# Mutating a helical minibinder against a bacterial PLAT domain

The starting design was a 92-residue helical minibinder set against a PLAT domain-containing protein from Actinomycetota. All structures and outcomes described here were computed, and none has been tested by experiment.

Target sequence: MPEYRIQVVTGKVESAGTDANVYLTIYGSAGSSEEIHLESGGDDFERASVSNFVHTLRDLGDLRKVRIRHDNTGGWPGWFLERIVIRNEDSDQEWSFPCSLWLSTDEHDEQIDRILDLA

Starting design: SKNMSDEEIEAFVKRSADEVVRMAKNGASSEELRAYARKVVAEGNEEAQDLVAKRAFEISEAETDPAVKKRLKKYVKIQGTEVVEAEKAAAQ

Predicted starting complex, target first:
């Protein structure tokens, strides 16, 4: 079962970071992941940061899209997500899913649950 | 990036943040807040823009009226969107 490295790039705009819980689902040609609670035990999703996570999953094949969401909890739940980059550490394949949008109930389309397409 | 002295930045930030607060207190719509954010992005340099958003955020932390607080938070996010959109347009 391959290791996937997940890099979540939070934007640099003021208050871009989130205190909310963040969840990811990965869709590939060979199947989908379960929903993953992205948690490292440290300070994740800070303004202008890259948050790194490693998950061993069944081989999902060629990645097609991801679902990224948060639960709108905490003192500052809104989140400016720049992109998500996923790498299969066994195959060295890498996929980029751009966003450059807020996941917030009070900006743009007010969505906290987004489908991101492959770059 | 627009050249601005420290004094020009300070004056711009005070003027702009005061207007955002006035708009938030007067019930400005999302469309009105966005129009003002576009003006801030067009007229201020990168540092000035960031400081306007930071000051609006700080004022929102101290604000006790929930509706005004919400509009100030909305402005911060709207300006963030407009900063990114302006950067994309410049890169094309």
């Amino acid at each position: 079962m391959p290791e996937y490295r997940i890099q979540v790039v939070t934007g640099k705009v003021e208050s871009a970071g989130t205190d909310a819980n963040v969840y990811l689902t990965i869709y590939g040609s060979a199947g989908s992941s379960e929903e993953i609670h992205l948690e490292s035990g440290g300070d994740d999703f800070e303004r202008a940061s890259v948050s790194n996570f490693v998950h061993t999953l069944r081989d999902l094949g060629d990645l097609r899209k991801v679902r990224i969401r948060h639960d709108n909890t905490g003192g500052w739940p809104g989140w400016f997500l720049e992109r998500i980059v996923i790498r299969n550490e066994d195959s060295d394949q890498e996929w980029s899913f751009p966003c450059s949008l807020w996941l917030s109930t009070d900006e743009h389309d007010e969505q906290i649950d987004r489908i991101l397409d492959l770059a | 990036s627009k050249n601005m002295s420290d004094e020009e930045i300070e004056a711009f930030v005070k003027r702009s943040a005061d207007e955002v607060v006035r708009m938030a207190k007067n019930g400005a719509s999302s469309e009105e807040l966005r129009a003002y954010a576009r003006k801030v992005v067009a007229e201020g340099n990168e540092e000035a823009q960031d400081l306007v958003a930071k000051r609006a955020f700080e004022i929102s932390e101290a604000e006790t009226d929930p509706a005004v607080k919400k509009r100030l938070k909305k402005y911060v996010k709207i300006q963030g969107t407009e900063v990114v959109e302006a950067e994309k347009a410049a890169a094309q």

The binder sat mainly on target loops, using its third and fourth helices. On helix 3, D50 formed a salt bridge with target R47, A53 rested against target E14, and F57 lay on target S15 and W76. On helix 4, K73, K74 and V76 touched target W76, D106 and E14, respectively. Binder K77 stretched from the target's strand residue W102 to S104, D106 and E107, while T81 hydrogen-bonded to target W102 and E107, and V84 met target F80. From helix 2, R34 paired with target E107.

Each new design carried one mutation and was compared with the parent, meaning the best design up to that point.

## D to R at position 50

Binder D50, on helix 3, paired with target R47 but also lay near the like charge of target E14. Arginine gave a predicted gain, and this design became the parent. R50 lay against E14 and formed a salt bridge with it, at the price of sitting near the positive R47. Contacts from binder F57 to target S15 and from binder V76 to E14 were lost. Pairing with E14 was apparently worth more than pairing with R47.

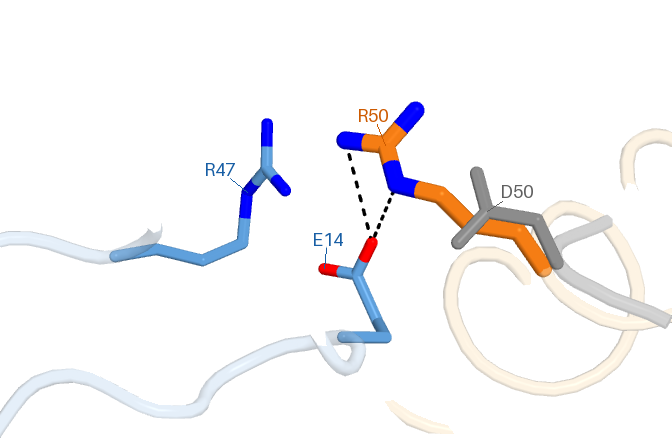
D to R at position 50 beside target E14 and R47, with the old side chain gray, the new one orange and target residues blue. The close-ups each come from a single predicted structure, whose polar contacts are dashed; some don't hold up in repeat predictions, and the text doesn't count them.

## A to S at position 53

The methyl group of binder A53, on helix 3, rested against target E14. Serine was predicted to destabilize the complex, and the parent stayed. The design had no reliable placement on the target. Serine is only a little larger, so its polarity or weaker helix preference may have been responsible.

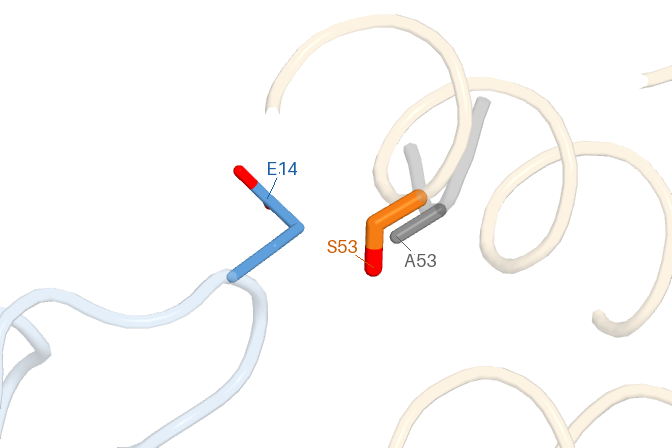
A to S at position 53, with target E14.

## A to K at position 53

Lysine next replaced the same alanine against target E14. The result was a large predicted loss. No dependable binding pose emerged, although a positive charge might seem a natural partner for glutamate. The long side chain probably lacked room.

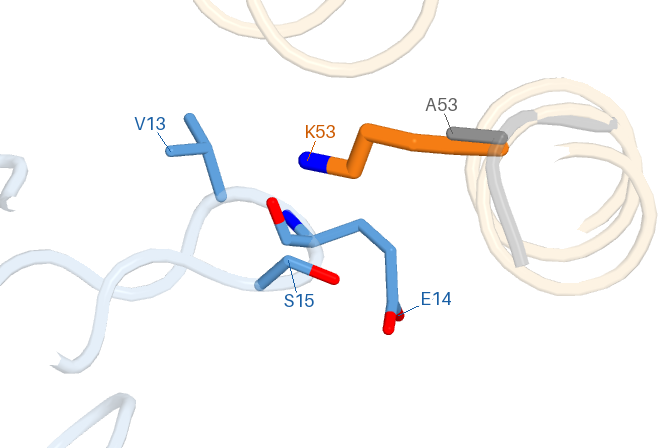
A to K at position 53, laid onto the parent's pose, with target V13, E14 and S15.

## K to M at position 54

In the parent, binder K54 on helix 3 also lay against target E14. Methionine was predicted to destabilize the complex severely, and it was not kept. The binder's position became uncertain. Methionine offers similar length without a charge, which suggested that lysine's charge mattered near E14.

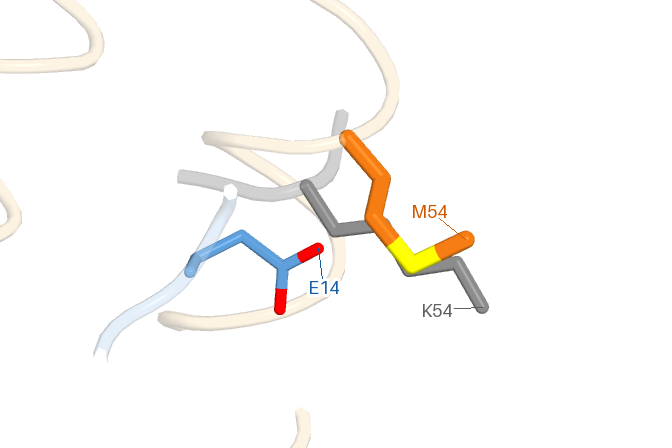
K to M at position 54, with target E14.

## K to M at position 77

Binder K77, on helix 4, touched target W76, W102, S104, D106 and E107, with a salt bridge to D106 and a hydrogen bond involving backbone to W102. Methionine brought a predicted gain and joined R50 in the new parent. It kept that hydrogen bond and the packing on W76, W102, S104 and D106, but gave up the salt bridge and the E107 contact. A flexible, nonpolar side chain probably suited the two tryptophans better, since it avoided the cost of partly burying a charge.

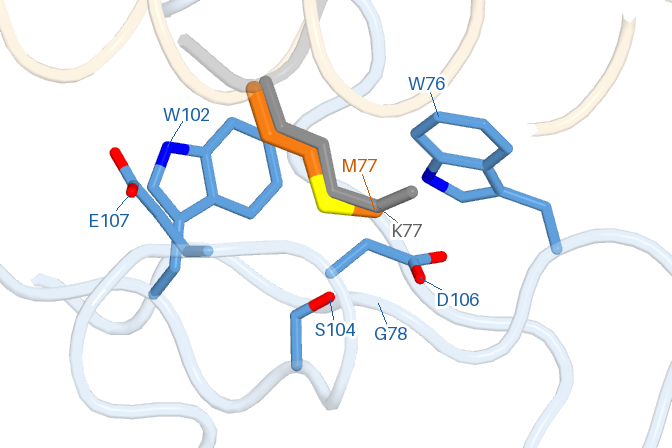
K to M at position 77, among target W76, G78, W102, S104, D106 and E107.

## A to I at position 53

Binder A53, still against target E14, was changed to isoleucine. A large loss was predicted, and alanine stayed. Again the binder found no settled pose. A nonpolar side chain fared as badly as lysine, pointing to bulk as a shared problem.

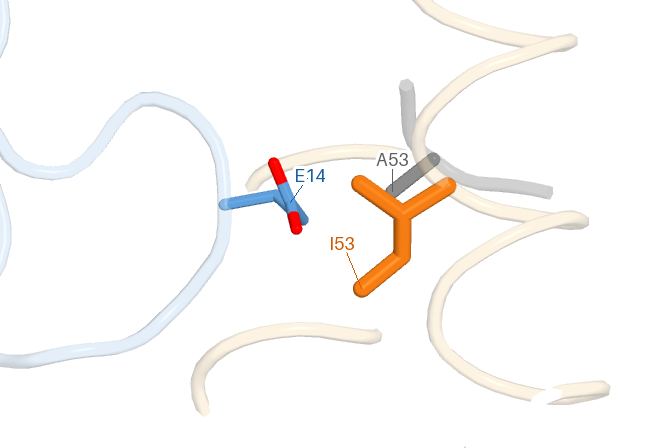
A to I at position 53, with target E14.

## R to L at position 34

Binder R34 reached from helix 2 to form a salt bridge with target E107. The change to leucine produced a predicted loss and was dropped. L34 had no lasting contact with the target, and binder V76 lost its contact with target W76. Leucine presumably lacked both the reach and the charge to engage E107.

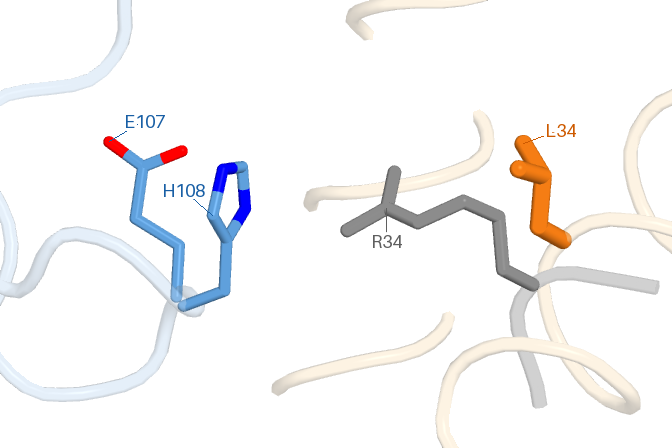
R to L at position 34, with target E107 and H108.

## A to E at position 42

Binder A42, on helix 2, made no consistent contact with the target. Glutamate left predicted stability essentially unchanged, so the parent was retained. E42 also stayed clear of the target, although binder I78 now rested on target E107. The position was probably too remote to matter much.

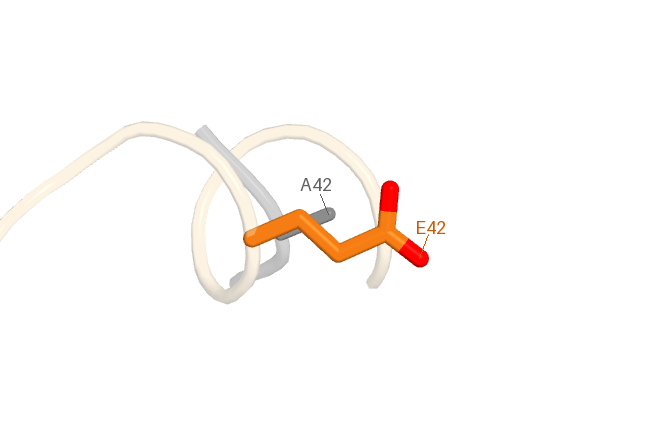
A to E at position 42, with no target residue near enough to be drawn.

## K to D at position 54

Aspartate replaced binder K54 where it lay against target E14. This was predicted to weaken the complex greatly, and lysine remained. The design could not be placed with confidence. A negative charge beside E14 was a likely cause, perhaps compounded by aspartate's poor fit in helices.

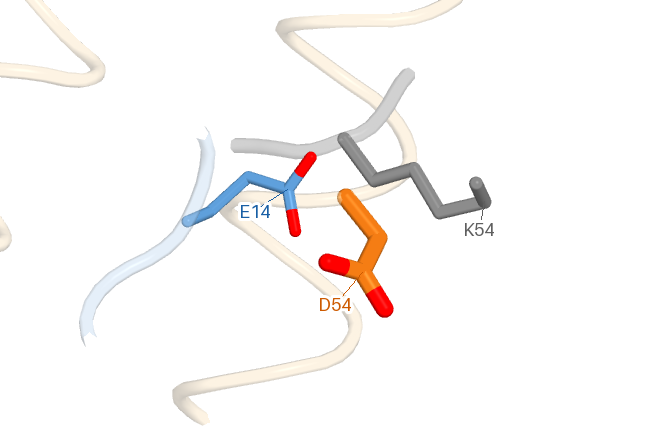
K to D at position 54, with target E14.

## K to E at position 54

The same lysine beside target E14 was then changed to glutamate. A predicted loss ruled it out, though a smaller one than with aspartate or methionine. E54 still touched E14, bringing like charges together, and binder R50 no longer sat near target R47. All the replacements removed a positive charge, which plausibly explained their losses. The contacts did not explain why glutamate cost less than neutral methionine.

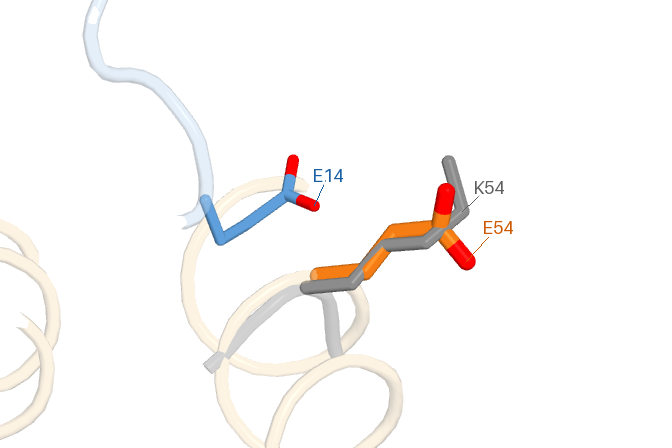
K to E at position 54, with target E14.

## T to Y at position 81

Binder T81, on helix 4, hydrogen-bonded to target W102 and E107. With tyrosine came a large predicted loss, and the parent stood. Y81 lay on target L101 without either hydrogen bond, and binder V76 came away from target W76. The ring probably carried its hydroxyl too far out to serve threonine's partners.

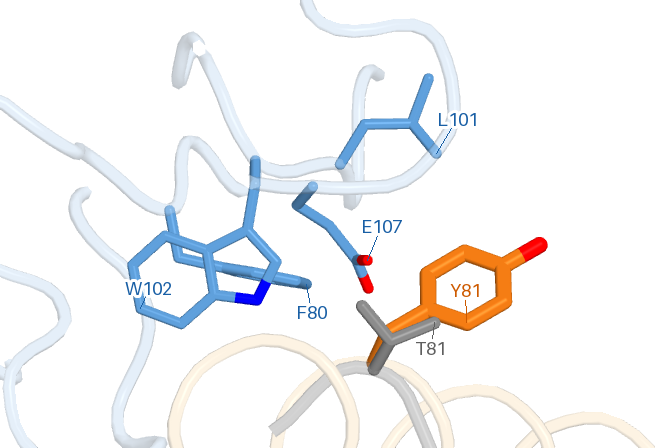
T to Y at position 81, with target F80, L101, W102 and E107.

## I to L at position 78

Binder I78, on helix 4, only grazed target E107. Leucine was predicted to destabilize the complex and was discarded. Its own contact was equally faint, but the salt bridge between binder R34 and E107 disappeared, and binder R50 was no longer near target R47. The altered branching may have acted indirectly, by shifting neighboring side chains.

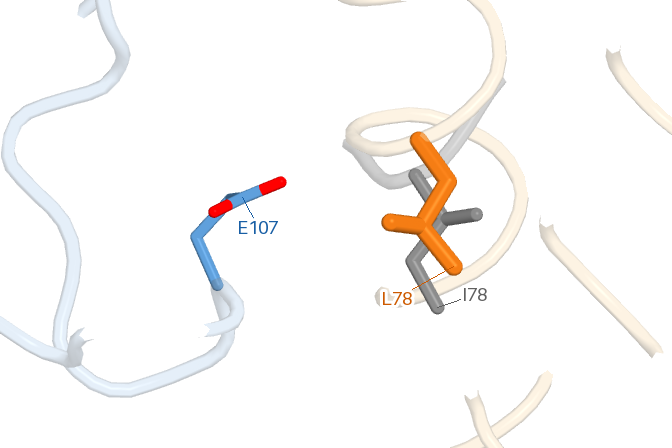
I to L at position 78, with target E107.

## T to R at position 81

Arginine took the place of binder T81, the hydrogen-bond partner of target W102 and E107. The predicted loss was large, so threonine was kept. R81 merely brushed target L101, W102 and E107, and binder V76 again lost target W76. As with tyrosine, a long side chain seemed unable to reproduce threonine's close-range bonds, even with a charge complementary to E107.

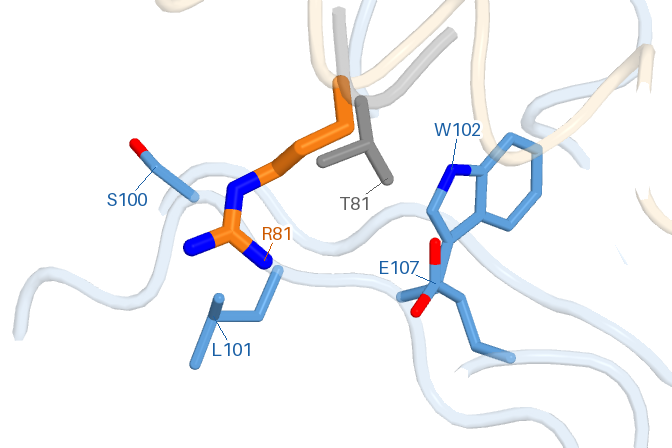
T to R at position 81, with target S100, L101, W102 and E107.

## K to Y at position 70

Binder K70, on helix 4, formed a salt bridge with target D106 in the parent. Tyrosine led to a predicted loss and went no further. Y70 lay against D106, and binder T81 picked up a contact with target H108. This packing apparently did not repay the lost charge pair.

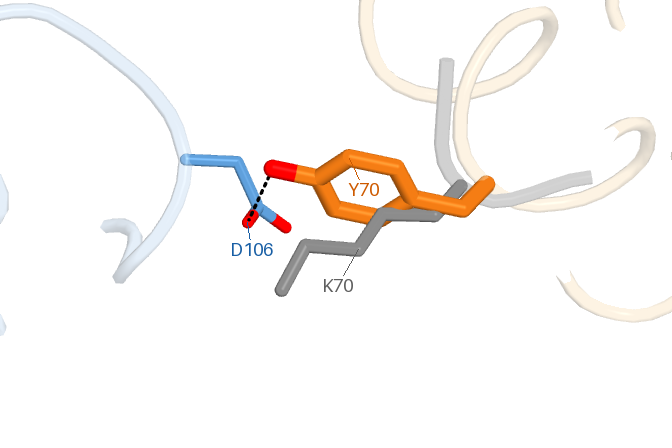
K to Y at position 70, with target D106.

## A to R at position 53

Arginine was substituted for binder A53 against target E14. The complex was predicted to be much less stable, and the parent held. No trustworthy pose was found. The residue that had helped at position 50 was probably too large here, consistent with lysine and isoleucine.

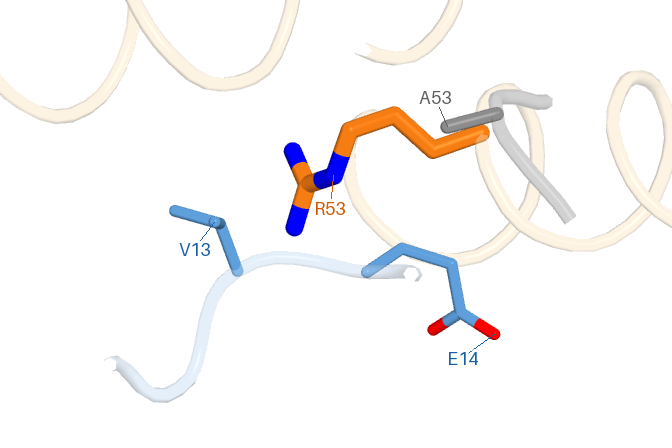
A to R at position 53, with target V13 and E14.

## F to H at position 57

In the parent, binder F57 on helix 3 lay against target W76. Histidine was predicted to stabilize the complex greatly, and it entered the parent alongside R50 and M77. H57 kept the W76 contact while also touching target S15 and hydrogen-bonding to it. Its polar ring likely suited a spot between an aromatic residue and a serine, where phenylalanine could offer no comparable hydrogen bond.

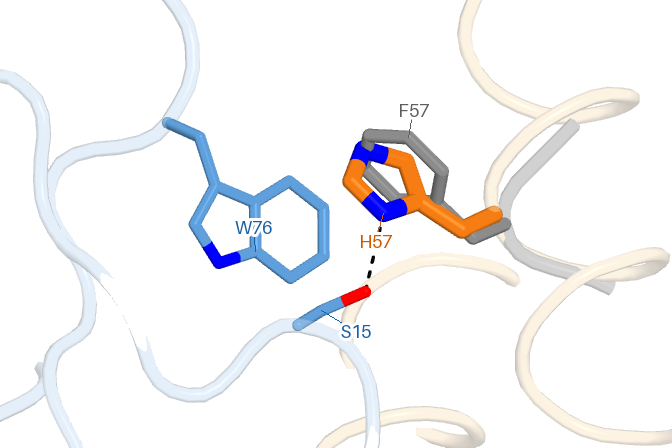
F to H at position 57, with target S15 and W76.

## G to N at position 80

Binder G80, on helix 4, lightly touched target V13 and W102. Asparagine caused a large predicted loss and was set aside. The binder no longer had a well-defined pose. Having no side chain, glycine probably let the helix approach the target more closely than asparagine could.

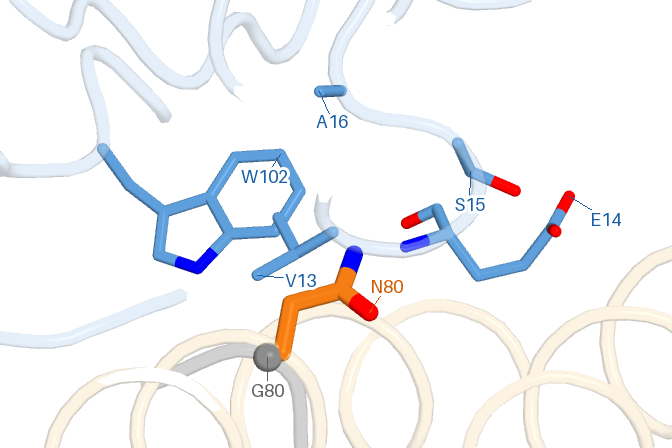
G to N at position 80, laid onto the parent's pose, with target V13, E14, S15, A16 and W102.

## R to K at position 50

Binder R50 lay against target E14 and formed a salt bridge with it, close to target R47. Lysine was predicted to destabilize the complex, so arginine stayed. K50 lost both interactions with E14 yet remained near the like charge of R47. The parent's salt bridge from binder E46 to target K12 also went, as did the contact from binder V83 to target V13. Charge alone seemed insufficient without arginine's reach and broad guanidinium group.

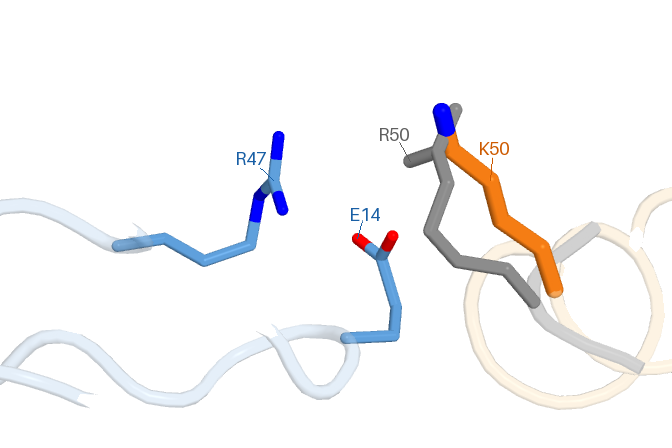
R to K at position 50, with target E14 and R47.

## K to R at position 74

Binder K74, on helix 4, rested against target D106. Arginine made no appreciable predicted difference, and the parent was kept. R74 hydrogen-bonded to the backbone of D106, while binder E46 lost its salt bridge with target K12. These changes may have offset each other.

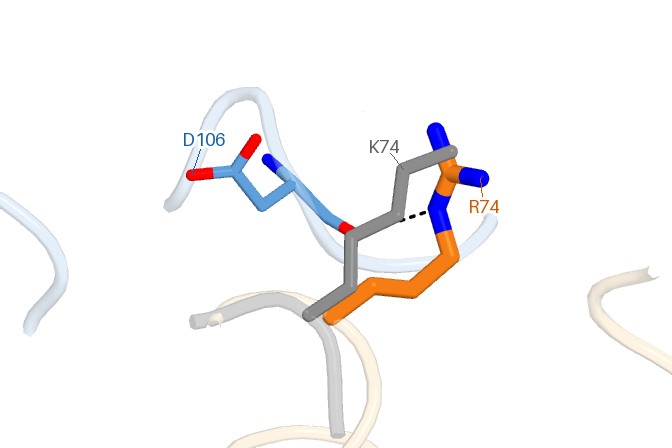
K to R at position 74, with target D106.

## The resulting design

The best design combined D to R at position 50, K to M at position 77 and F to H at position 57. It showed a large predicted gain over the start, with a confidently modelled interface.

Final design: SKNMSDEEIEAFVKRSADEVVRMAKNGASSEELRAYARKVVAEGNEEAQRLVAKRAHEISEAETDPAVKKRLKKYVMIQGTEVVEAEKAAAQ

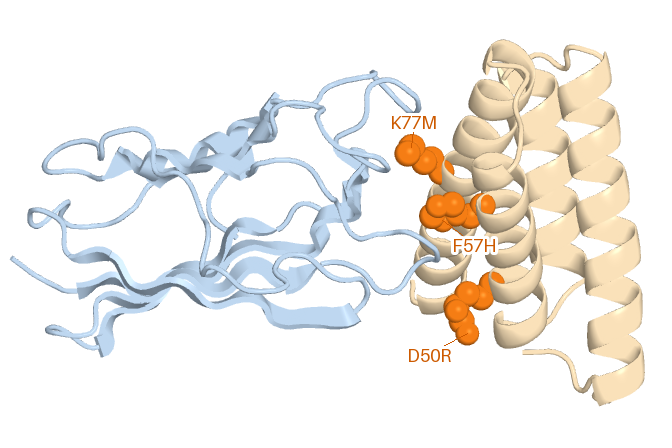
The whole final complex, with the target pale blue, the binder pale orange and side chains that differ from the start as orange spheres.

## What this target wants from a binder

Around target E14, the predictions favored arginine at binder position 50, alanine at 53 and lysine at 54. Acidic residues at 50 and 54 were less favorable, and even serine was a poorer choice at 53. Against target S15 and W76, they favored histidine at 57, a ring able to both pack and hydrogen-bond.

Along helix 4, they favored nonpolar methionine at 77 against target W76 and W102, glycine at 80, and threonine at 81 for its hydrogen bonds to target W102 and E107. Isoleucine was preferred to leucine at 78. Binder R34 and K70 were worth keeping as partners for target E107 and D106, whereas position 74 accepted lysine or arginine and position 42 tolerated glutamate. Binder E46, K73, V76, V83 and V84 also contacted the target but were not varied.

Above all, the predictions argued against adding bulk at binder positions 53, 80 and 81, even with a seemingly complementary charge, and against removing the positive charges at 34, 50, 54 and 70.